# Nanobody variants against a SunI-like PH domain protein

The target was the sublancin immunity protein SunI-like PH domain-containing protein from the Bacillus cereus group.

Target sequence: MLQVHVEKREEILKIEWQTAEIYIPLQEIVEITDDCMTCINMDCVANIGSSLYMDEKVMIKTKKLCYVLFGIDKYFILNKINL

Starting nanobody, numbered sequentially: QVQLVETGGGLVQPGGSLRLSCTASGFPLDNYGMRWVRQAPGKGLEWLSGIISIRDMTTYADSVKGRFTISRDNAKNTLYLQMNSLQPDDTAVYFCAAREIRDISGRIILNPRIYWGQGTQVTVSS

Predicted structure:
């Protein structure tokens, strides 16, 4: 599948793509942006999703790791986070 | 100091309606995302609905969509949950929660601190 799947379970954001499953506690998330400069200086960047959607991406920044999701709008993520 | 207080719970018959209120004190809710969560006896927390102040976006869990409506009144600094068509499975303690969320030039900054109310009991029984 080319599309990243995002859902919320309790207080955890679950992110799936192909065989990868990533779990991010909601309280660890400190910033959501579509500005790629936000994650440039971080050593622990995870890129999730197909580069076919590289023009549409969102960065989910935690204290330790910045997650880059392709094909996902930041307001879709914000909606999930407020959950 | 932030404080959230839920009111409006009580005993209701199946098919009935209740409106829960969550009043914030010590701060205005202008930059907060708010949500309703419930805990049925012997079960974990179940998220029900949320509203984000910066865009006034609302969301619902599938289990309550169409029956529950989240809203807020900024003048009263209060969040509401209108609950219709209540069934025994809706019996739970209902909580509101708040998290500061700011949009700073397209960067959405989320405070890691989540504030919780003390809860209000809703019992649906004949």
């Amino acid at each position: 599948m080319l599309q990243v799947h995002v859902e919320k379970r309790e207080e955890i954001l679950k992110i799936e793509w192909q065989t990868a499953e990533i779990y991010i506690p909601l309280q660890e998330i400190v910033e959501i942006t579509d500005d790629c400069m936000t994650c440039i200086n971080m050593d622990c960047v995870a890129n999730i999703g197909s580069s076919l959607y590289m023009d549409e991406k969102v960065m989910i920044k935690t204290k330790k790791l910045c997650y880059v999701l392709f094909g996902i709008d930041k307001y879709f993520i914000l909606n999930k986070i407020n959950l | 100091q932030v404080q959230l207080v839920e009111t409006g719970g009580g005993l209701v018959q199946p098919g009935g309606s209740l409106r829960l209120s969550c009043t914030a004190s010590g701060f205005p809710l202008d930059n907060y995302g708010m949500r309703w969560v419930r805990q049925a006896p012997g079960k974990g927390l179940e998220w029900l609905s949320g509203i984000i102040s910066i865009r006034d976006m609302t969301t619902y869990a599938d289990s309550v969509k169409g029956r529950f409506t989240i809203s807020r009144d900024n003048a009263k600094n209060t969040l509401y949950l209108q609950m219709n068509s209540l069934q025994p499975d809706d019996t739970a303690v209902y909580f509101c929660a708040a998290r500061e969320i700011r949009d700073i030039s397209g960067r959405i900054i989320l405070n890691p601190r989540i504030y919780w109310g003390q809860g209000t009991q809703v019992t649906v029984s004949s």

Every structure and binding outcome described here was computed, and none was measured.

## Arg35→His + Ile51→Asn + Ile108→Phe

Following these mutations, one in each binding loop (CDR), the complex showed impaired predicted binding. Neither the starting nanobody nor the variant could be placed reliably on the target, so no contacts explained the difference. The starting design remained the parent sequence.

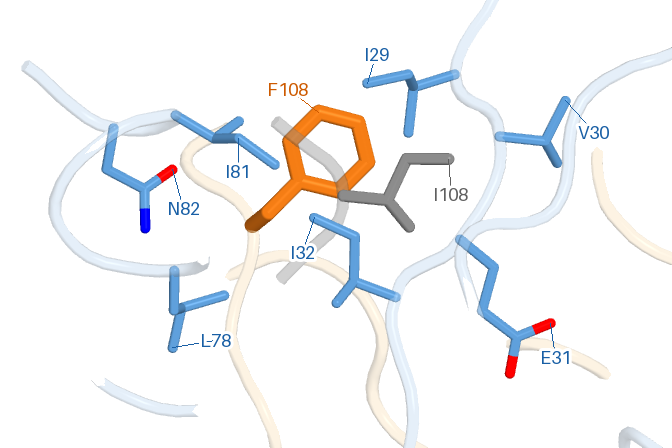
Ile108→Phe near target Ile32 and Leu78, with the old binder overlaid on the new pose (old side chain gray, new orange, target residues blue). Dashes in these pictures mark polar contacts in a single prediction; some don't hold up in repeat predictions, and the text doesn't count them.

## Gly50→Ala + Ile52→Val + Arg107→Gln

Relative to the parent sequence, this variant reduced predicted binding. With two changes in CDR2 and one in CDR3, the binding mode was still uncertain and offered no explanation.

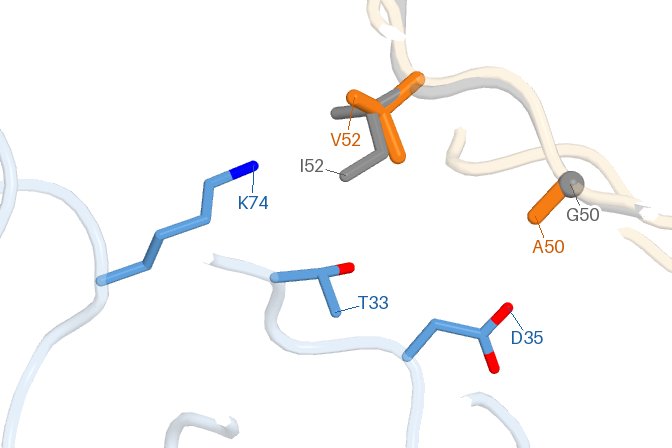
Ile52→Val and Gly50→Ala with target Thr33, Asp35 and Lys74, the old binder overlaid on the new pose.

## Pro112→Glu

Pro112→Glu improved predicted affinity for the target. The nanobody now adopted a defined pose, in which Glu112 of CDR3 formed a salt bridge with target Lys63. This charge pair probably helped anchor the loop, although removing proline may also have freed its backbone. The variant became the parent sequence.

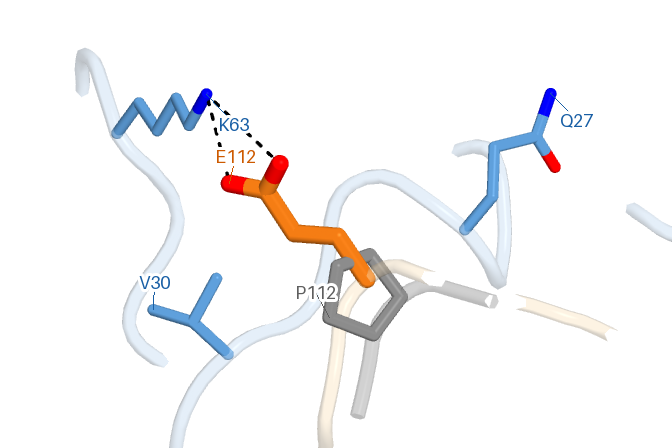
Pro112→Glu with target Gln27, Val30 and Lys63.

## Gly33→Phe

The effect of Gly33→Phe was a large reduction in predicted binding. Gly33 in CDR1 had made no stable target contact, yet the variant lost its defined pose. An aromatic ring may have been too large for the available space, and the mutation was dropped.

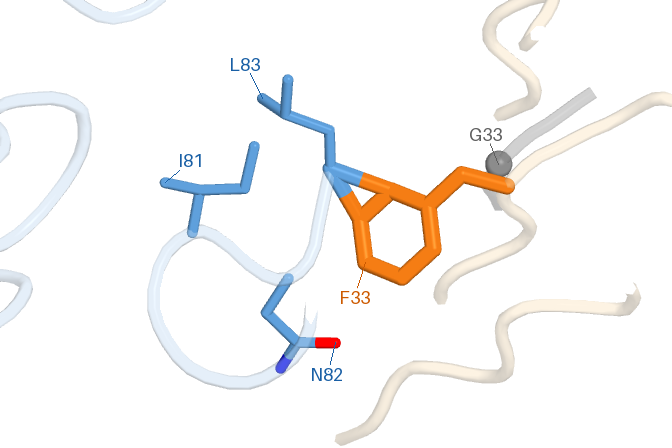
Gly33→Phe with target Ile81, Asn82 and Leu83.

## Arg35→Pro

Following Arg35→Pro, modelled binding was severely impaired. Arg35 in CDR1 had formed a salt bridge with target Glu11 and rested against target Leu83, despite the nearby positive charge of target Lys8. The variant had no reliable placement. Proline cannot form that salt bridge and may also have distorted the binder's backbone.

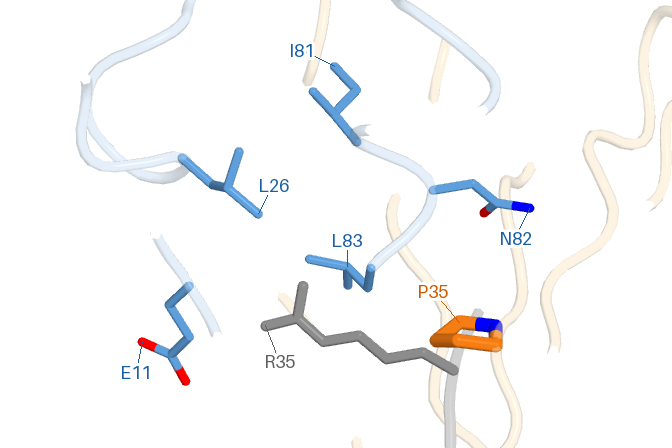
Arg35→Pro with target Glu11 and Leu83.

## Ile52→Asn + Thr59→Val + Arg99→Tyr

Compared with the parent sequence, this variant was predicted to bind far more weakly. In CDR2, Ile52 had packed against target Leu78 and Asn82, and Thr59 against target Asn79. Arg99 in CDR3 had hydrogen-bonded to the target backbone at Leu26 and Ile29. The pose became uncertain, plausibly through loss of nonpolar packing or hydrogen bonds, but no single mutation could be blamed.

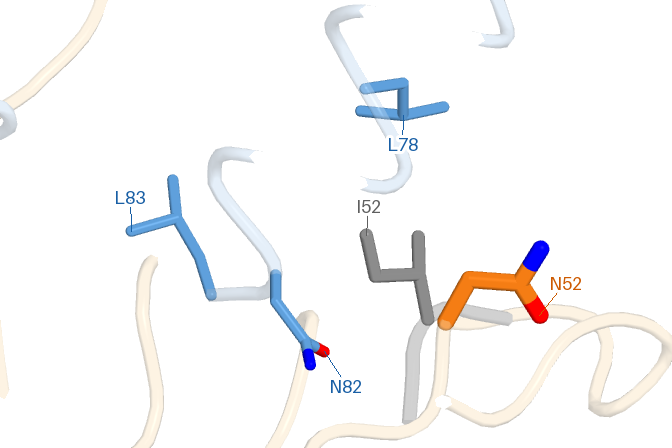
Ile52→Asn with target Leu78, Asn82 and Leu83, the variant overlaid on the earlier pose.

## Gly50→Tyr

Gly50→Tyr greatly weakened predicted affinity. Gly50 in CDR2 had only grazed target Asn82, and the variant no longer docked convincingly. The value of glycine here may have been the room it left.

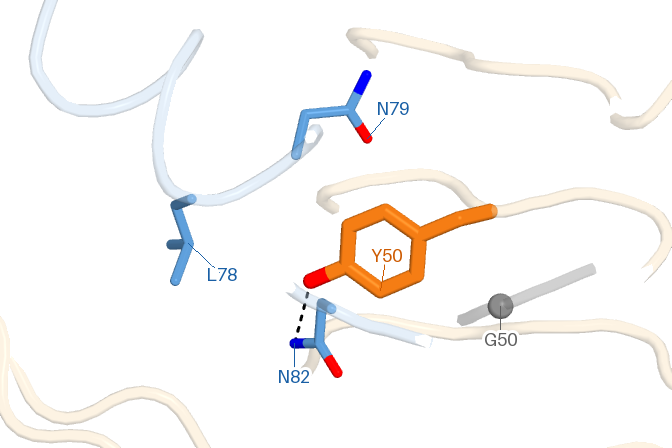
Gly50→Tyr with target Leu78, Asn79 and Asn82.

## Gly33→Ala + Ile101→Val + Ile109→Leu

Together, these mutations left predicted binding about as it was. Binder Ala33 gained packing against target Leu83, whereas Val101 only brushed target Leu78 and Leu83, giving up isoleucine's firmer contact with the former. Binder Leu109 lay against target Glu31, as isoleucine had. Elsewhere, target Tyr75 gained packing from binder Ile54 and a hydrogen bond from binder Asp103. Gains and losses may have cancelled, and the parent sequence was kept.

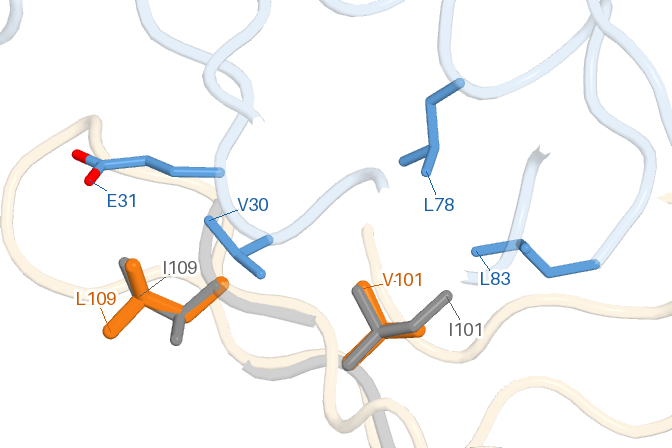
Ile109→Leu and Ile101→Val with target Glu31, Leu78 and Leu83.

## Gly106→Ile + Leu110→Val + Glu112→Arg

After these CDR3 mutations, the complex showed much poorer predicted binding. The backbones of binder Gly106 and Leu110 had hydrogen-bonded to target Lys74 and Val30, respectively, and the leucine had packed against target Glu31, Ile32 and Ile81. No dependable pose remained. Arg112 reversed the charge that had paired with target Lys63, a likely penalty, though one not tested alone.

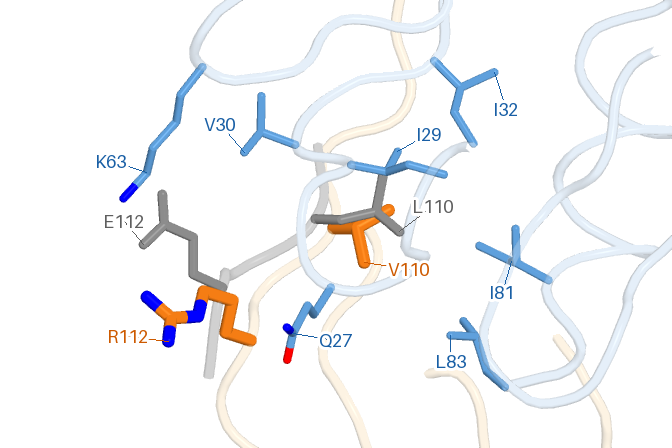
Leu110→Val and Glu112→Arg with target Val30, Ile32 and Lys63.

## Ile52→Leu + Asp103→Glu + Leu110→Ile

Relative to the parent sequence, this variant improved predicted binding. Binder Asp103 had scarcely reached target Tyr75. Glu103, one methylene longer, packed against it, hydrogen-bonded to it and formed a salt bridge with target Lys74.

Binder Leu52 retained target Leu78 and exchanged Asn82 for Leu83. Binder Ile110 kept the backbone bond to target Val30 and packed against Val30, Ile32 and Leu83. Binder Ile54 also gained contact with target Tyr75, while binder Ile51 lost a backbone hydrogen bond to target Asn82. Glutamate's reach plausibly helped, although this variant did not isolate it. All three mutations were carried forward.

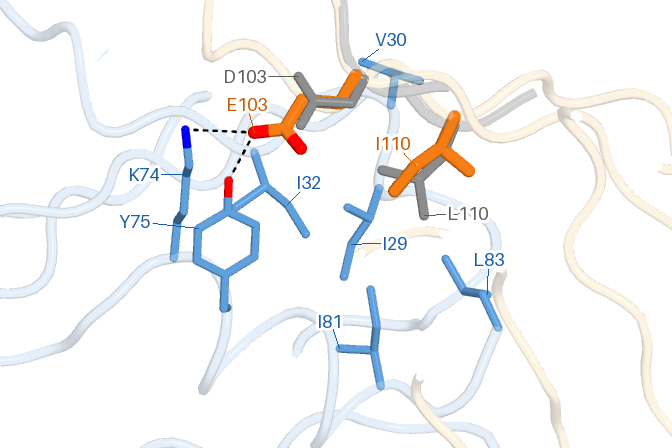
Leu110→Ile and Asp103→Glu with target Val30, Ile32, Lys74 and Tyr75.

## Gly33→Ala + Ile101→Val + Arg113→Glu

This combination improved predicted affinity. The methyl group of binder Ala33 turned a marginal contact with target Leu83 into packing, and binder Val101 preserved contact with the same leucine. Neither residue at binder position 113 engaged the target steadily. Binder Glu112 added packing against target Lys63, while binder Met57 lost target Tyr75.

The first two mutations had earlier appeared without net benefit, so the gain may have depended on the charge change, the newer parent sequence or keeping Ile109. All three entered the parent sequence.

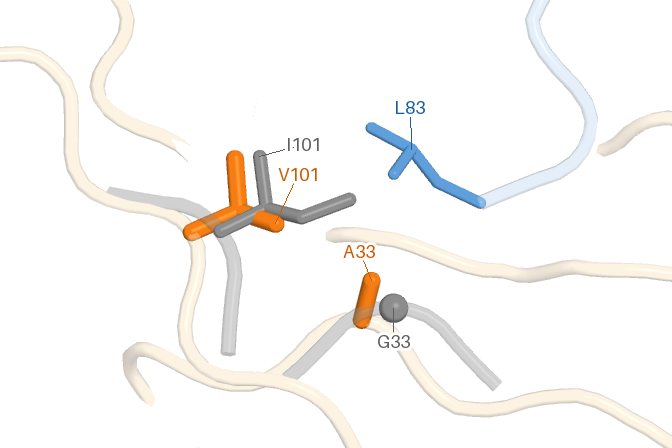
Ile101→Val and Gly33→Ala with target Leu83.

## Met57→Ala + Glu103→Tyr + Ile108→Met

The net effect of these mutations was a steep fall in predicted binding. Binder Met57 had covered target Leu78 and Asn79. Binder Ile108 had paired with the backbone of target Ile32 and nestled among Ile32, Lys74, Tyr75 and Leu78. The variant could not be placed reliably, perhaps because it disturbed this packing while removing the charge that paired with target Lys74.

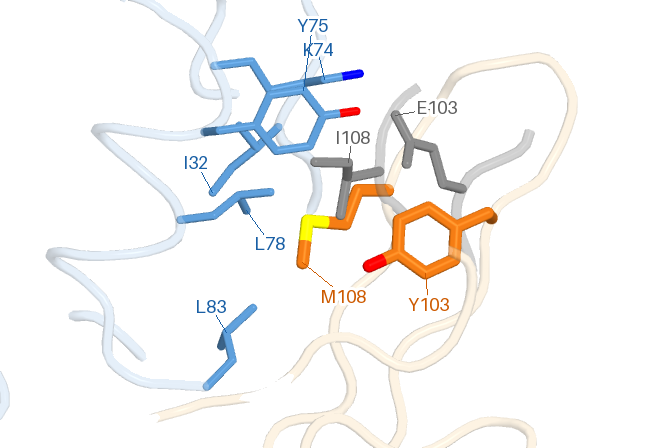
Ile108→Met and Glu103→Tyr with target Ile32, Lys74, Tyr75 and Leu78.

## Ala33→Phe + Gly50→His + Ile108→Met

Following these mutations, computed binding was greatly impaired, and the pose became uncertain. Binder Ala33 and Gly50 had both bordered target Leu83, so rings probably crowded the site, consistent with the earlier aromatic variants at each position. The contribution of Met108 again could not be separated.

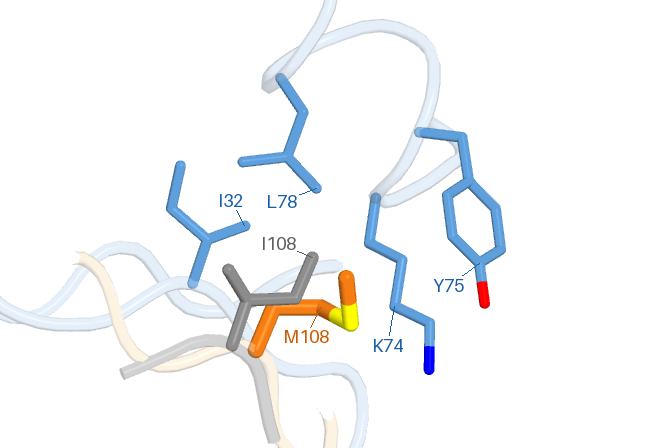
Ile108→Met with target Ile32, Lys74, Tyr75 and Leu78.

## Leu52→Tyr + Glu103→Val + Arg107→Tyr

Against the parent sequence, this variant sharply reduced predicted binding, although it kept a defined pose. Binder Val103 lost the salt bridge to target Lys74 and only skimmed Tyr75. Binder Tyr107 still touched target Thr33 but traded arginine's salt bridge with Glu31 for packing and a hydrogen bond with target Asp35.

Binder Tyr52 added hydrogen bonds to the target backbone at Leu78 and Leu83, and surrounding contacts were rearranged. The new bonds apparently did not compensate for losses that included both charge pairs.

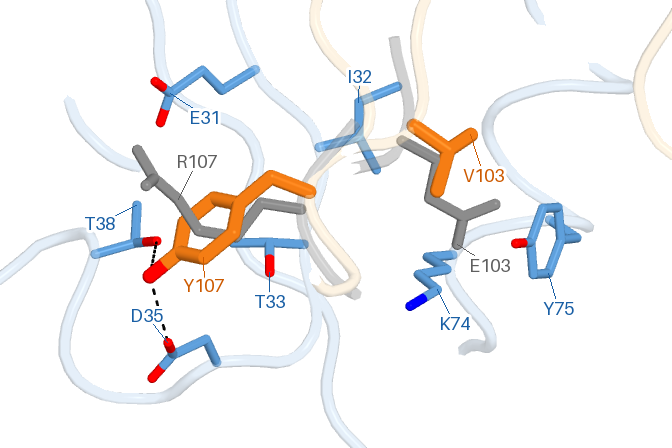
Arg107→Tyr and Glu103→Val with target Glu31, Asp35, Lys74 and Tyr75.

## Glu103→Asn

Glu103→Asn weakened predicted affinity. The shorter, neutral side chain kept none of glutamate's contacts with target Lys74 and Tyr75. Packing was also lost between binder Ile108 and target Tyr75, and between binder Glu112 and target Lys63. This single mutation supported the inference that position 103 benefited from a long, acidic side chain.

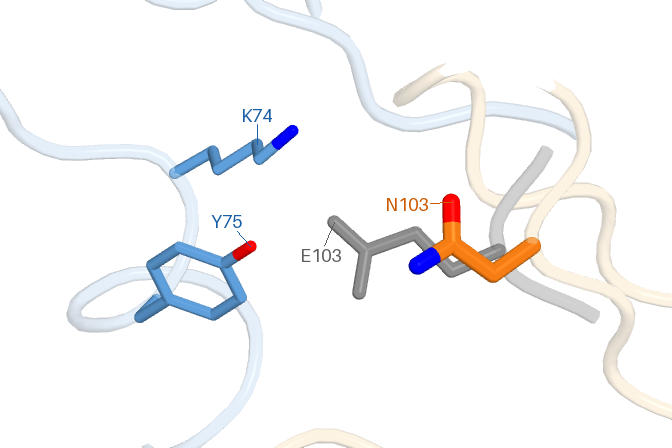
Glu103→Asn with target Lys74 and Tyr75.

## Arg55→Gly + Thr59→Val + Ile110→Tyr

In sum, these mutations greatly reduced expected binding. Binder Arg55 and Thr59 had rested against target Tyr75 and Asn79, respectively, and binder Ile110 against target Val30, Ile32 and Leu83. No convincing pose survived. Tyrosine may have overfilled that nonpolar patch, but either CDR2 mutation could also have contributed.

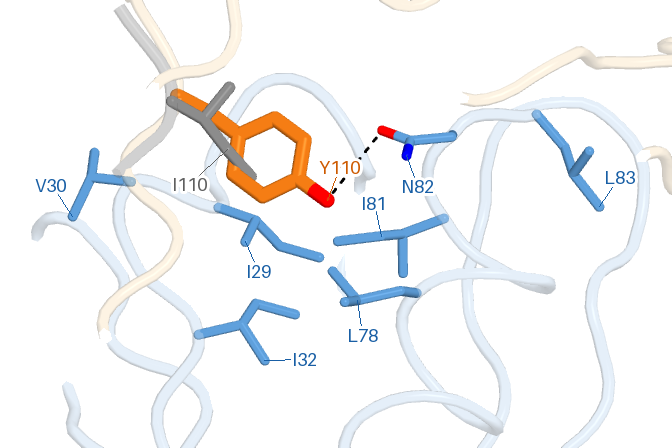
Ile110→Tyr with target Val30, Ile32 and Leu83.

## Arg99→Asn + Arg107→Leu + Ile108→Val

With these CDR3 mutations, the complex showed far weaker predicted binding and no settled geometry. Binder Arg99 had made only glancing contacts with target Gln27, Ile29 and Leu83. Likelier causes were removing the salt bridge from binder Arg107 to target Glu31 and shortening the well-packed Ile108, although neither was isolated.

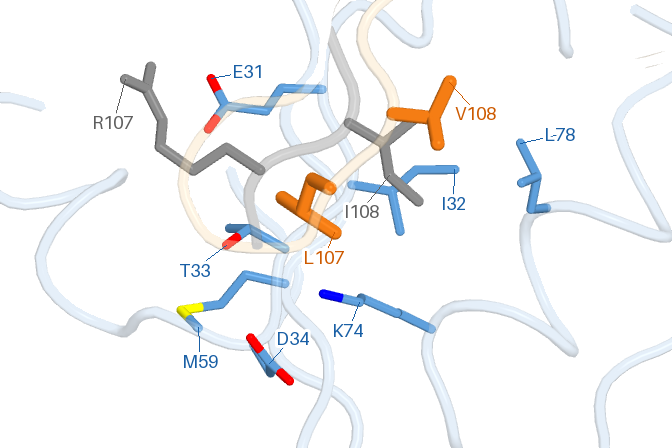
Ile108→Val and Arg107→Leu with target Glu31, Ile32 and Thr33, the variant overlaid on the earlier pose.

## Gly50→Asn + Arg99→Trp + Ile109→Glu

Relative to the parent sequence, this variant lowered modelled binding substantially and lacked a trustworthy pose. Binder Ile109 had lain against target Glu31, so a glutamate there may have been repelled. Binder positions 50 and 99, both previously in light contact with target Leu83, also gained bulk that may not have fitted.

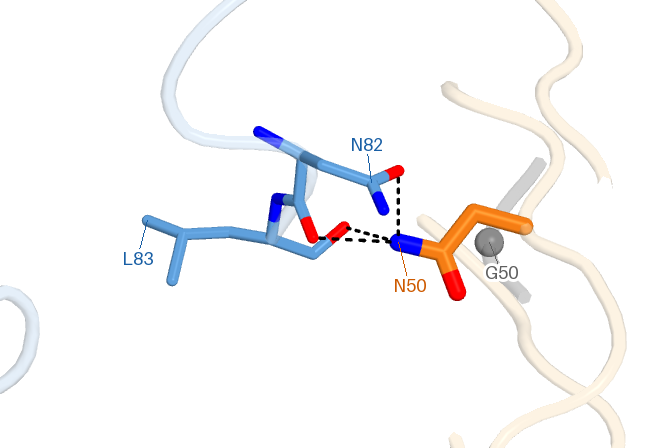
Gly50→Asn with target Asn82 and Leu83.

## Arg55→Asn

Arg55→Asn strongly weakened predicted affinity. Arginine's packing against target Tyr75 gave way to a hydrogen bond with target Asn79. Binder Thr59 left Asn79 to hydrogen-bond with target Asn82, and binder Met57 lost target Leu78. Packing along this target helix therefore appeared more valuable than the polar contacts that replaced it.

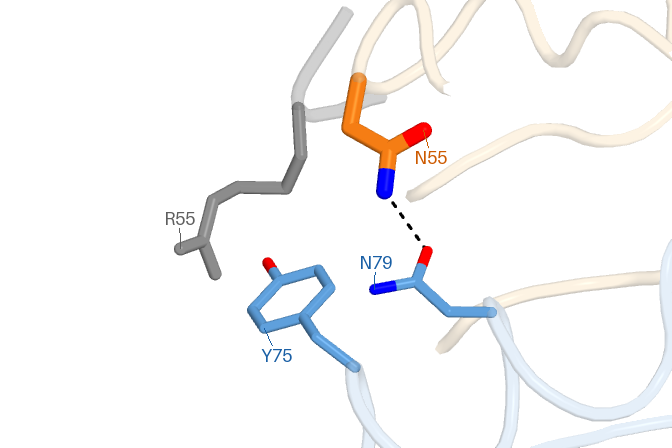
Arg55→Asn with target Tyr75 and Asn79.

## Final design

The best design carried Gly33→Ala + Ile52→Leu + Ile101→Val + Asp103→Glu + Leu110→Ile + Pro112→Glu + Arg113→Glu. Its predicted binding was far better than that of the starting nanobody, and its interface was modelled with moderate confidence.

Final sequence: QVQLVETGGGLVQPGGSLRLSCTASGFPLDNYAMRWVRQAPGKGLEWLSGILSIRDMTTYADSVKGRFTISRDNAKNTLYLQMNSLQPDDTAVYFCAAREVREISGRIIINEEIYWGQGTQVTVSS

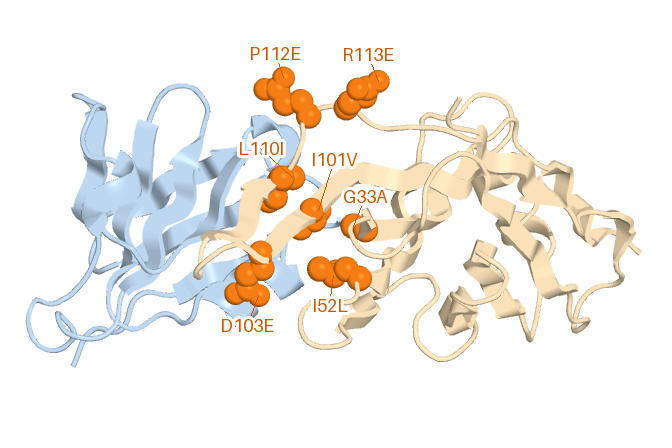
The final complex, with the target pale blue, the binder pale orange and side chains that differ from the start as orange spheres.

## What the predictions favored

The predictions favored a CDR3 that paired its backbone with the target strand at Val30 and Ile32, with binder Ile108 and Ile110 supplying branched, nonpolar packing. Complementary charges surrounded this core: binder Glu112 with target Lys63, binder Glu103 with target Lys74, and binder Arg107 with target Glu31. Single mutations supported both glutamates, whereas Arg107 was changed only in combinations.

In CDR2, aliphatic or long side chains (Leu52, Ile54, Arg55 and Met57) covered the target helix at Tyr75, Leu78 and Asn79. Binder Ala33, Arg35 and Val101 gathered around target Leu83.

The predictions disfavored aromatic rings at binder positions 33 and 50, proline at 35 or 112, and asparagine at 55 or 103. Variants that gained hydrogen bonds while giving up salt bridges or helix packing were predicted to bind much more weakly.